Researcher: A phenylalanine set among glutamates marks this site on TsaE, a tRNA threonylcarbamoyladenosine biosynthesis protein from Gammaproteobacteria.

The target is: MQQKELFLADDSSTEQLGLALAKSLDMPCVIYLQGELGAGKTTLVRGLLRGLGHLGSTKSPTYTLVEPYQLADLAVYHFDLYRLADPEELEFIGIREYQEQNALLIFEWPDKGLGMIPAADLELKLSYFEAGRKVQITDFNAKLPNHWNFDDILCQNDD

The starting 83-residue minibinder is: GLSEEQMRRVLDGAVRVAYFDDARRRAAAGEAPIPAPEDGSLTIDDALENPELMDMFRAYLDRRRSGPKMRALLERYAALKRQ

Modelled complex:
């Protein structure tokens, strides 16, 4: 149940992975998104939010630290720590209080918040690989079913 | 201490979360949200110029354990923005 590695041929595949996660994740959940600039973190978030029912645009909250969404009975908070200059910024927003509700917390650039942000339940590490991307998925807390399979989910969507 | 830019970043994020929380609470009560700039554009500077948004933000902070620290930050930021 621990790790999977997938090849993502293009942005559409990255977005569909997000959609698949939305259908399968057990909530509440903390997700870390690791990867270089342009590796597809925000594209994945877009797919995830669409799968949870979000119909609007999705952008990384690089300048506002956090962007909230209400999707049915679930609060979603998308954090981008790229511009985090001082860990004290996280203390001021009360980052630990976000864990105390039924929420999905998504952290881009989580290493910037080391020791301050909640521990991940799920970590996705996106990297450049050939003409596409490689994603390593680590599930620390059984947030995905034991038999979860991205390809099976895609086949189900073909009907 | 935080610089003015860091204060604004923290406060912008917090006021957006507060607005979203308030809109949810109002919807549950059958009430319309407070008028504000288009979704994704609300800033702390907008709230500083709109007493209804500022009252909303302060009420949000009163419900959070981090609220006193954030109020102190807000007061410092507001003082910097006044001439």
């Amino acid at each position: 149940m621990q790790q999977k590695e997938l090849f993502l041929a293009d942005d559409s595949s990255t977005e569909q992975l997000g959609l698949a996660l939305a259908k399968s994740l057990d909530m509440p959940c903390v997700i870390y998104l690791q990867g270089e600039l342009g590796a597809g973190k925000t594209t994945l978030v877009r797919g995830l939010l669409r799968g949870l029912g979000h119909l609007g645009s999705t952008k990384s909250p690089t300048y506002t630290l956090v962007e909230p969404y209400q999707l049915a009975d679930l609060a979603v908070y998308h954090f981008d720590l790229y511009r985090l200059a001082d860990p004290e910024e996280l203390e001021f927003i009360g980052i630990r209080e976000y864990q105390e509700q039924n929420a999905l917390l998504i952290f881009e650039w989580p290493d910037k918040g080391l020791g301050m942000i909640p521990a991940a339940d799920l970590e996705l590490k996106l990297s450049y690989f050939e003409a596409g991307r490689k994603v390593q998925i680590t599930d620390f807390n059984a947030k995905l079913p034991n038999h979860w399979n991205f390809d099976d989910i895609l086949c189900q969507n073909d009907d | 201490g935080l610089s003015e830019e860091q204060m604004r970043r923290v406060l912008d994020g917090a006021v957006r979360v507060a607005y979203f929380d308030d809109a949810r609470r109002r919807a549950a009560a059958g009430e319309a949200p407070i008028p504000a700039p288009e979704d994704g554009s609300l800033t702390i500077d907008d709230a500083l110029e709109n007493p209804e948004l500022m009252d909303m933000f302060r009420a949000y902070l009163d419900r959070r354990r981090s609220g006193p620290k954030m109020r102190a930050l807000l007061e410092r930021y507001a003082a910097l923005k006044r001439q």

Modeller: Every structure and binding outcome here is predicted from a modelled interface, and none is measured.

Researcher: Does the binder's L2N variant bind less or more avidly than the start?

Modeller: About equally avidly, by prediction, so the start remains our baseline. Leucine in this loop rests against target D86, E89 and F92, while asparagine only grazes E88 and F92. That packing seems dispensable.

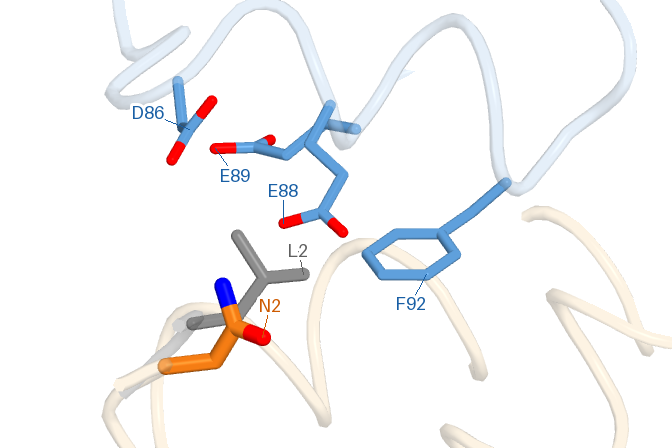
L2N near target D86, E88, E89 and F92, with the old side chain gray, the new orange and target residues blue. Only one of the repeated predictions is pictured each time, with dashes for its possible hydrogen bonds; the text follows the consensus of the predictions, so the two can differ.

Researcher: Would R64T tighten or loosen the grip?

Modeller: Loosen it greatly, the model says. This loop arginine hydrogen-bonds to the backbone of target I93 and G94 and forms a salt bridge with E97. The threonine variant cannot be placed reliably, so losing those bonds is only a likely explanation.

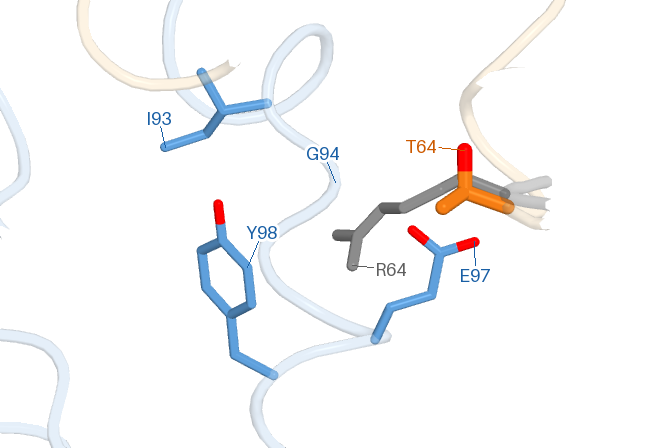
R64T with target I93, G94, E97 and Y98.

Researcher: What verdict would you give V17R?

Modeller: Very unfavourable; predicted binding drops sharply. The valine, in helix 1, sits against target V66, P68 and Y77. The variant has no dependable pose, but a long, charged side chain probably suits that hydrophobic patch poorly.

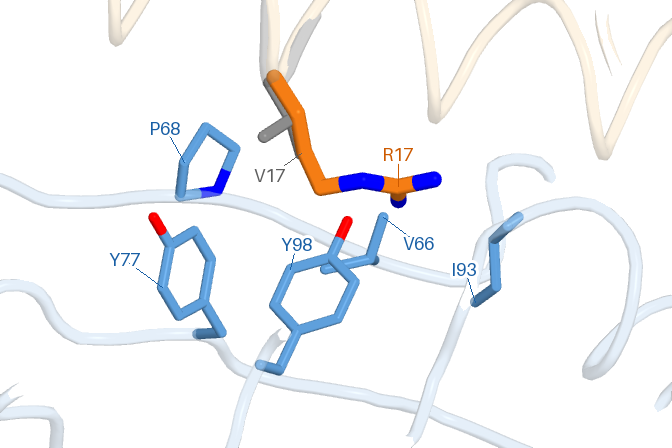
V17R laid onto the earlier design's pose, near target V66, P68 and Y77.

Researcher: True or false: G13Y would boost affinity.

Modeller: False; computed affinity falls steeply. Glycine in helix 1 skims target T64 and V66. Tyrosine meets T64 and L65, but binder R9 loses its packing against target Y63 and T64, as does binder L2 against E89. The ring may push the helix out of place.

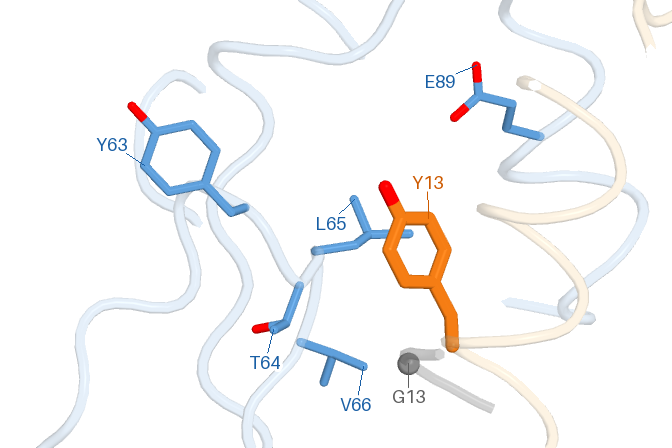
G13Y beside target Y63, T64, L65 and V66.

Researcher: Should S66M be considered a downgrade?

Modeller: Yes, a predicted downgrade. This helix 4 serine hydrogen-bonds to target E97 through both backbone and side chain. Methionine keeps the backbone bond and reaches target E91 and G94, apparently too little to replace the hydroxyl. Binder R64 also loses its bond to target I93.

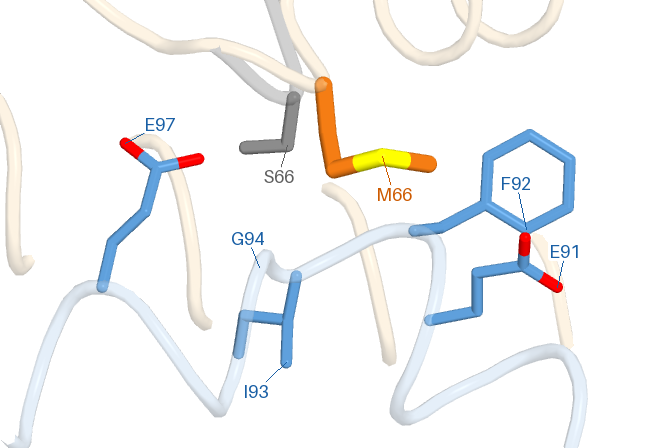
S66M among target E91, G94 and E97.

Researcher: Hypothetically, would R65S make binding worse or better?

Modeller: Worse, in the model. The loop's backbone still bonds to target E97, but serine gives up arginine's packing there and its salt bridge to E100. Reach and positive charge seem useful on this acidic edge.

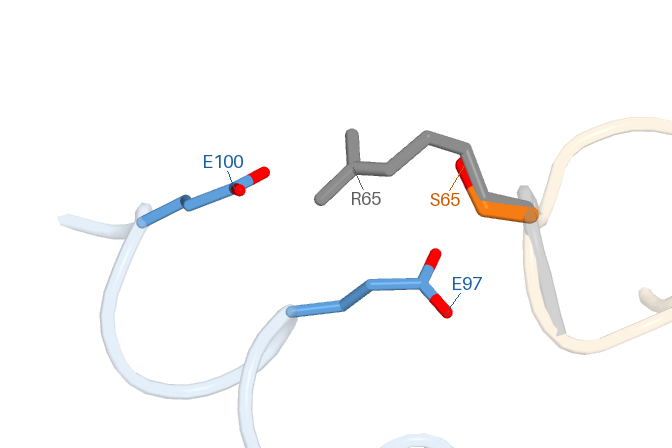
R65S with target E97 and E100.

Researcher: Does L73K bind less or more avidly than the baseline?

Modeller: Far less avidly, as computed. Leucine in helix 4 lies against target F92. Lysine keeps that contact and adds a salt bridge to E88, while binder L2 and V10 gain packing. However, binder K69 leaves target F92 and binder R64 loses its I93 bond, suggesting that the replacement unsettles the fit around the ring.

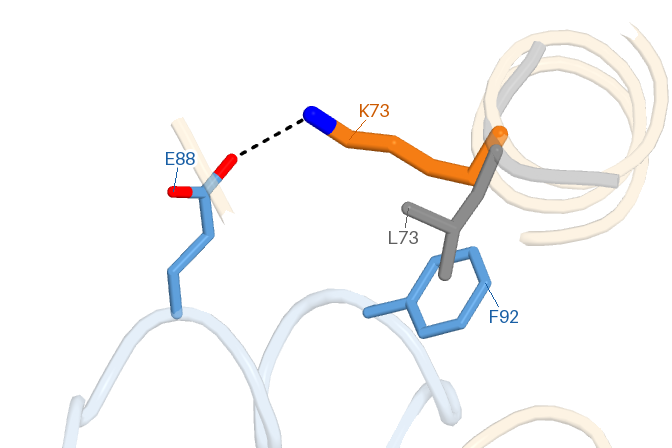
L73K beside target E88 and F92.

Researcher: Would D12N tighten or loosen the grip?

Modeller: Tighten it, by prediction, and D12N joins the baseline. Aspartate in helix 1 hardly reaches target T64, whereas asparagine settles against it, and binder Q6 gains a hydrogen bond to target E89. Shedding a negative charge may also help against this acidic site.

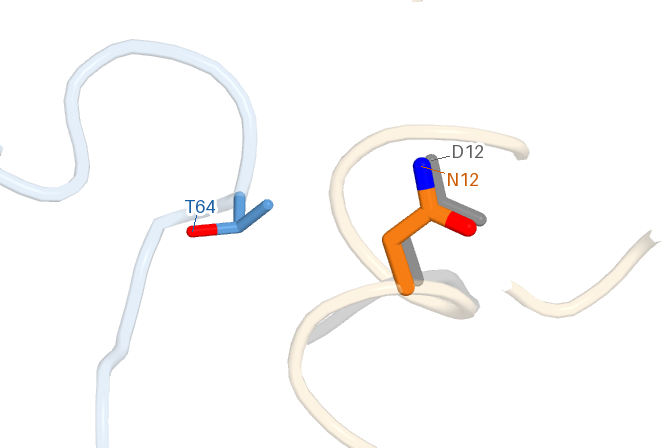
D12N next to target T64.

Researcher: What is your verdict on R64Q?

Modeller: Strongly unfavourable for modelled binding. Glutamine merely brushes target E97, without arginine's salt bridge or its bonds to the I93 and G94 backbone, and binder L2 comes off target D86. Polarity alone appears insufficient.

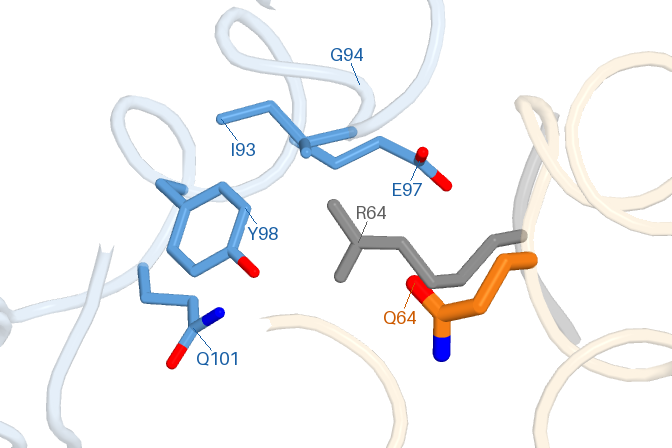
R64Q near target I93, G94 and E97.

Researcher: True or false: V17W would raise affinity.

Modeller: False; expected affinity is much lower. Tryptophan is hydrophobic but may be too large for valine's place against target V66, P68 and Y77. Its pose is too uncertain to confirm that.

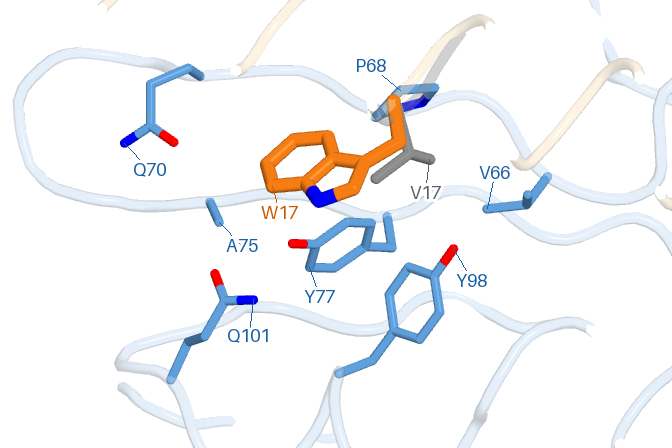
V17W with target V66, P68, Y77 and Y98.

Researcher: Is S66Y a downgrade from the baseline?

Modeller: Yes, a large one in predicted binding. Only the backbone bond to target E97 survives. As with methionine, a bigger side chain seems unable to stand in for serine's closely held hydroxyl.

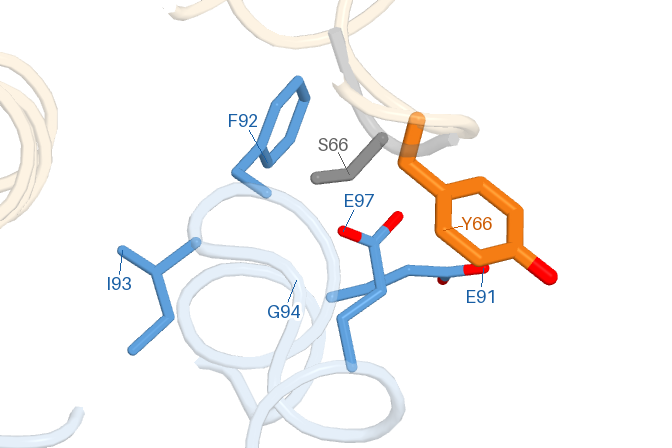
S66Y near target E91, G94 and E97.

Researcher: Would V17A make binding worse or better?

Modeller: Much worse, by prediction. Alanine gives up valine's packing against target V66, P68 and Y77, making only faint contact with P68 and Y98. It probably leaves the space underfilled.

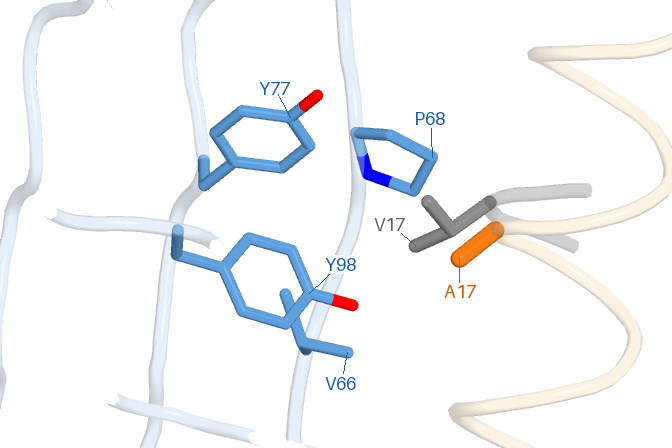
V17A facing target V66, P68, Y77 and Y98.

Researcher: Does the R64S variant bind less or more avidly?

Modeller: Far less avidly, in the model. Serine does hydrogen-bond to target E97, but that apparently cannot replace a salt bridge plus arginine's reach to the target backbone.

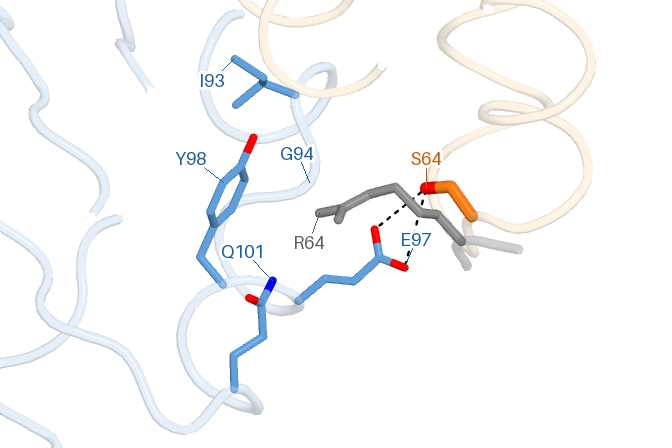
R64S beside target I93, G94 and E97.

Researcher: Would L73F tighten or loosen the hold?

Modeller: Loosen it considerably, as modelled. Both side chains contact target F92, but with phenylalanine the hydrogen bonds from binder Q6 to target E89 and from binder R64 to target I93 disappear. The larger ring may shift how the binder sits.

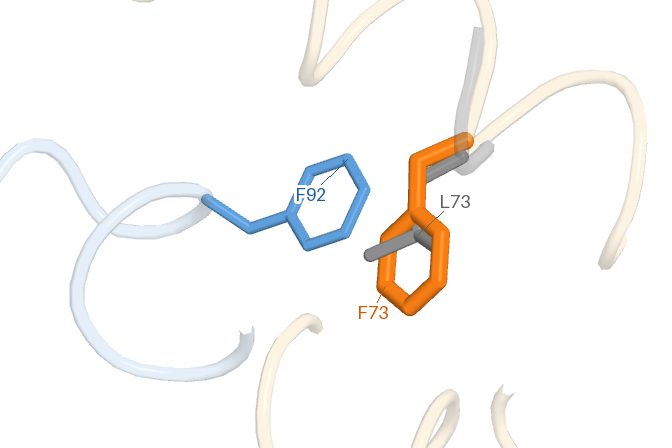
L73F against target F92.

Researcher: And your verdict on R64P?

Modeller: Unfavourable; computed binding plunges. Proline makes none of arginine's bonds and scarcely meets target E97. Binder V10 gains contact with target F92, but binder S66 loses its backbone bond to E97, perhaps because proline reshapes the loop.

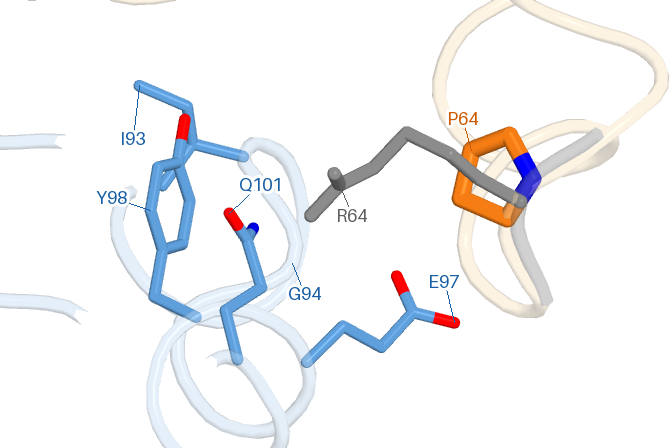
R64P with target I93, G94 and E97.

Researcher: True or false: F20V would boost affinity.

Modeller: True, predicted affinity goes up, and the baseline becomes D12N+F20V. Phenylalanine in helix 1 lies against target P68 and Y69, while valine contacts P68 and Q70. The compact side chain may fit this strand more comfortably.

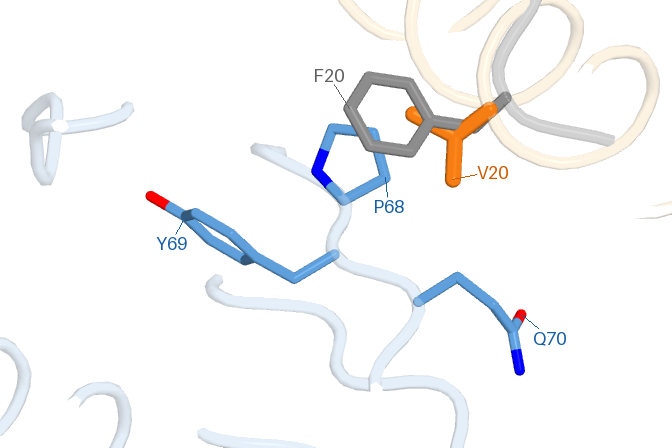
F20V along target P68, Y69 and Q70.

Researcher: Should Q6D count as a downgrade?

Modeller: No, a predicted upgrade, and it is carried forward. In the current baseline, this helix 1 glutamine only lightly touches target A85, D86 and E89. Aspartate puts a negative charge near E89, which would normally repel, and binder L2 loses its packing against target D86. The contacts do not explain the gain.

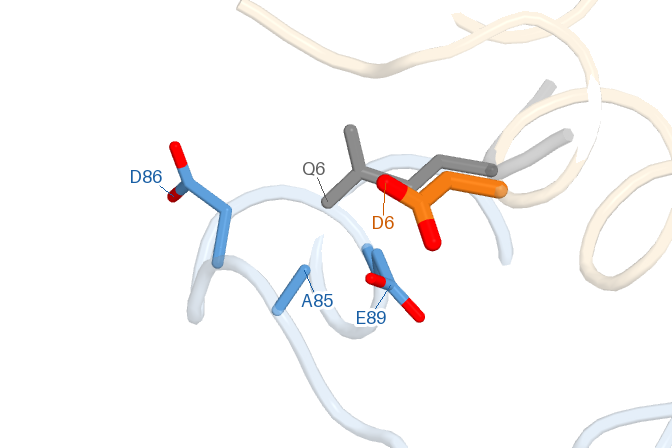
Q6D near target A85, D86 and E89.

Researcher: Which design comes out best overall?

Modeller: Q6D+D12N+F20V, which is predicted to bind far better than the start, with a confidently modelled interface.

Its sequence is: GLSEEDMRRVLNGAVRVAYVDDARRRAAAGEAPIPAPEDGSLTIDDALENPELMDMFRAYLDRRRSGPKMRALLERYAALKRQ

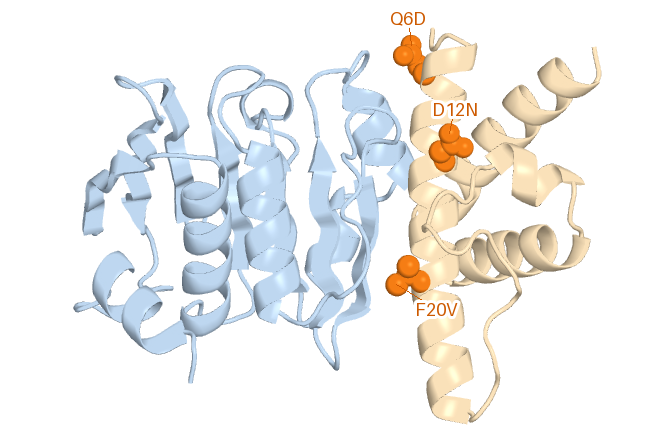
The final complex, with the target pale blue, the binder pale orange and the Q6D+D12N+F20V side chains as orange spheres.

Researcher: So what does this target want from a binder?

Modeller: Around target E97 and E100, the predictions favour arginines at binder positions 64 and 65 and serine at 66. R64 also reaches the target backbone, and every replacement tried there is very costly. Against the target's hydrophobic surfaces they favour modest aliphatic side chains: valines at binder 17 and 20 by target P68, and leucine at binder 73 on target F92. Binder R9, R16 and M70 also make contacts, though no variant tests them.

They further favour asparagine at binder 12 and, for unclear reasons, aspartate at 6, while position 2 accepts leucine or asparagine. They argue against shortening the loop arginines, adding bulk at 13 or 66, putting charge or an aromatic ring at 17 or 73, and trimming 17 to alanine.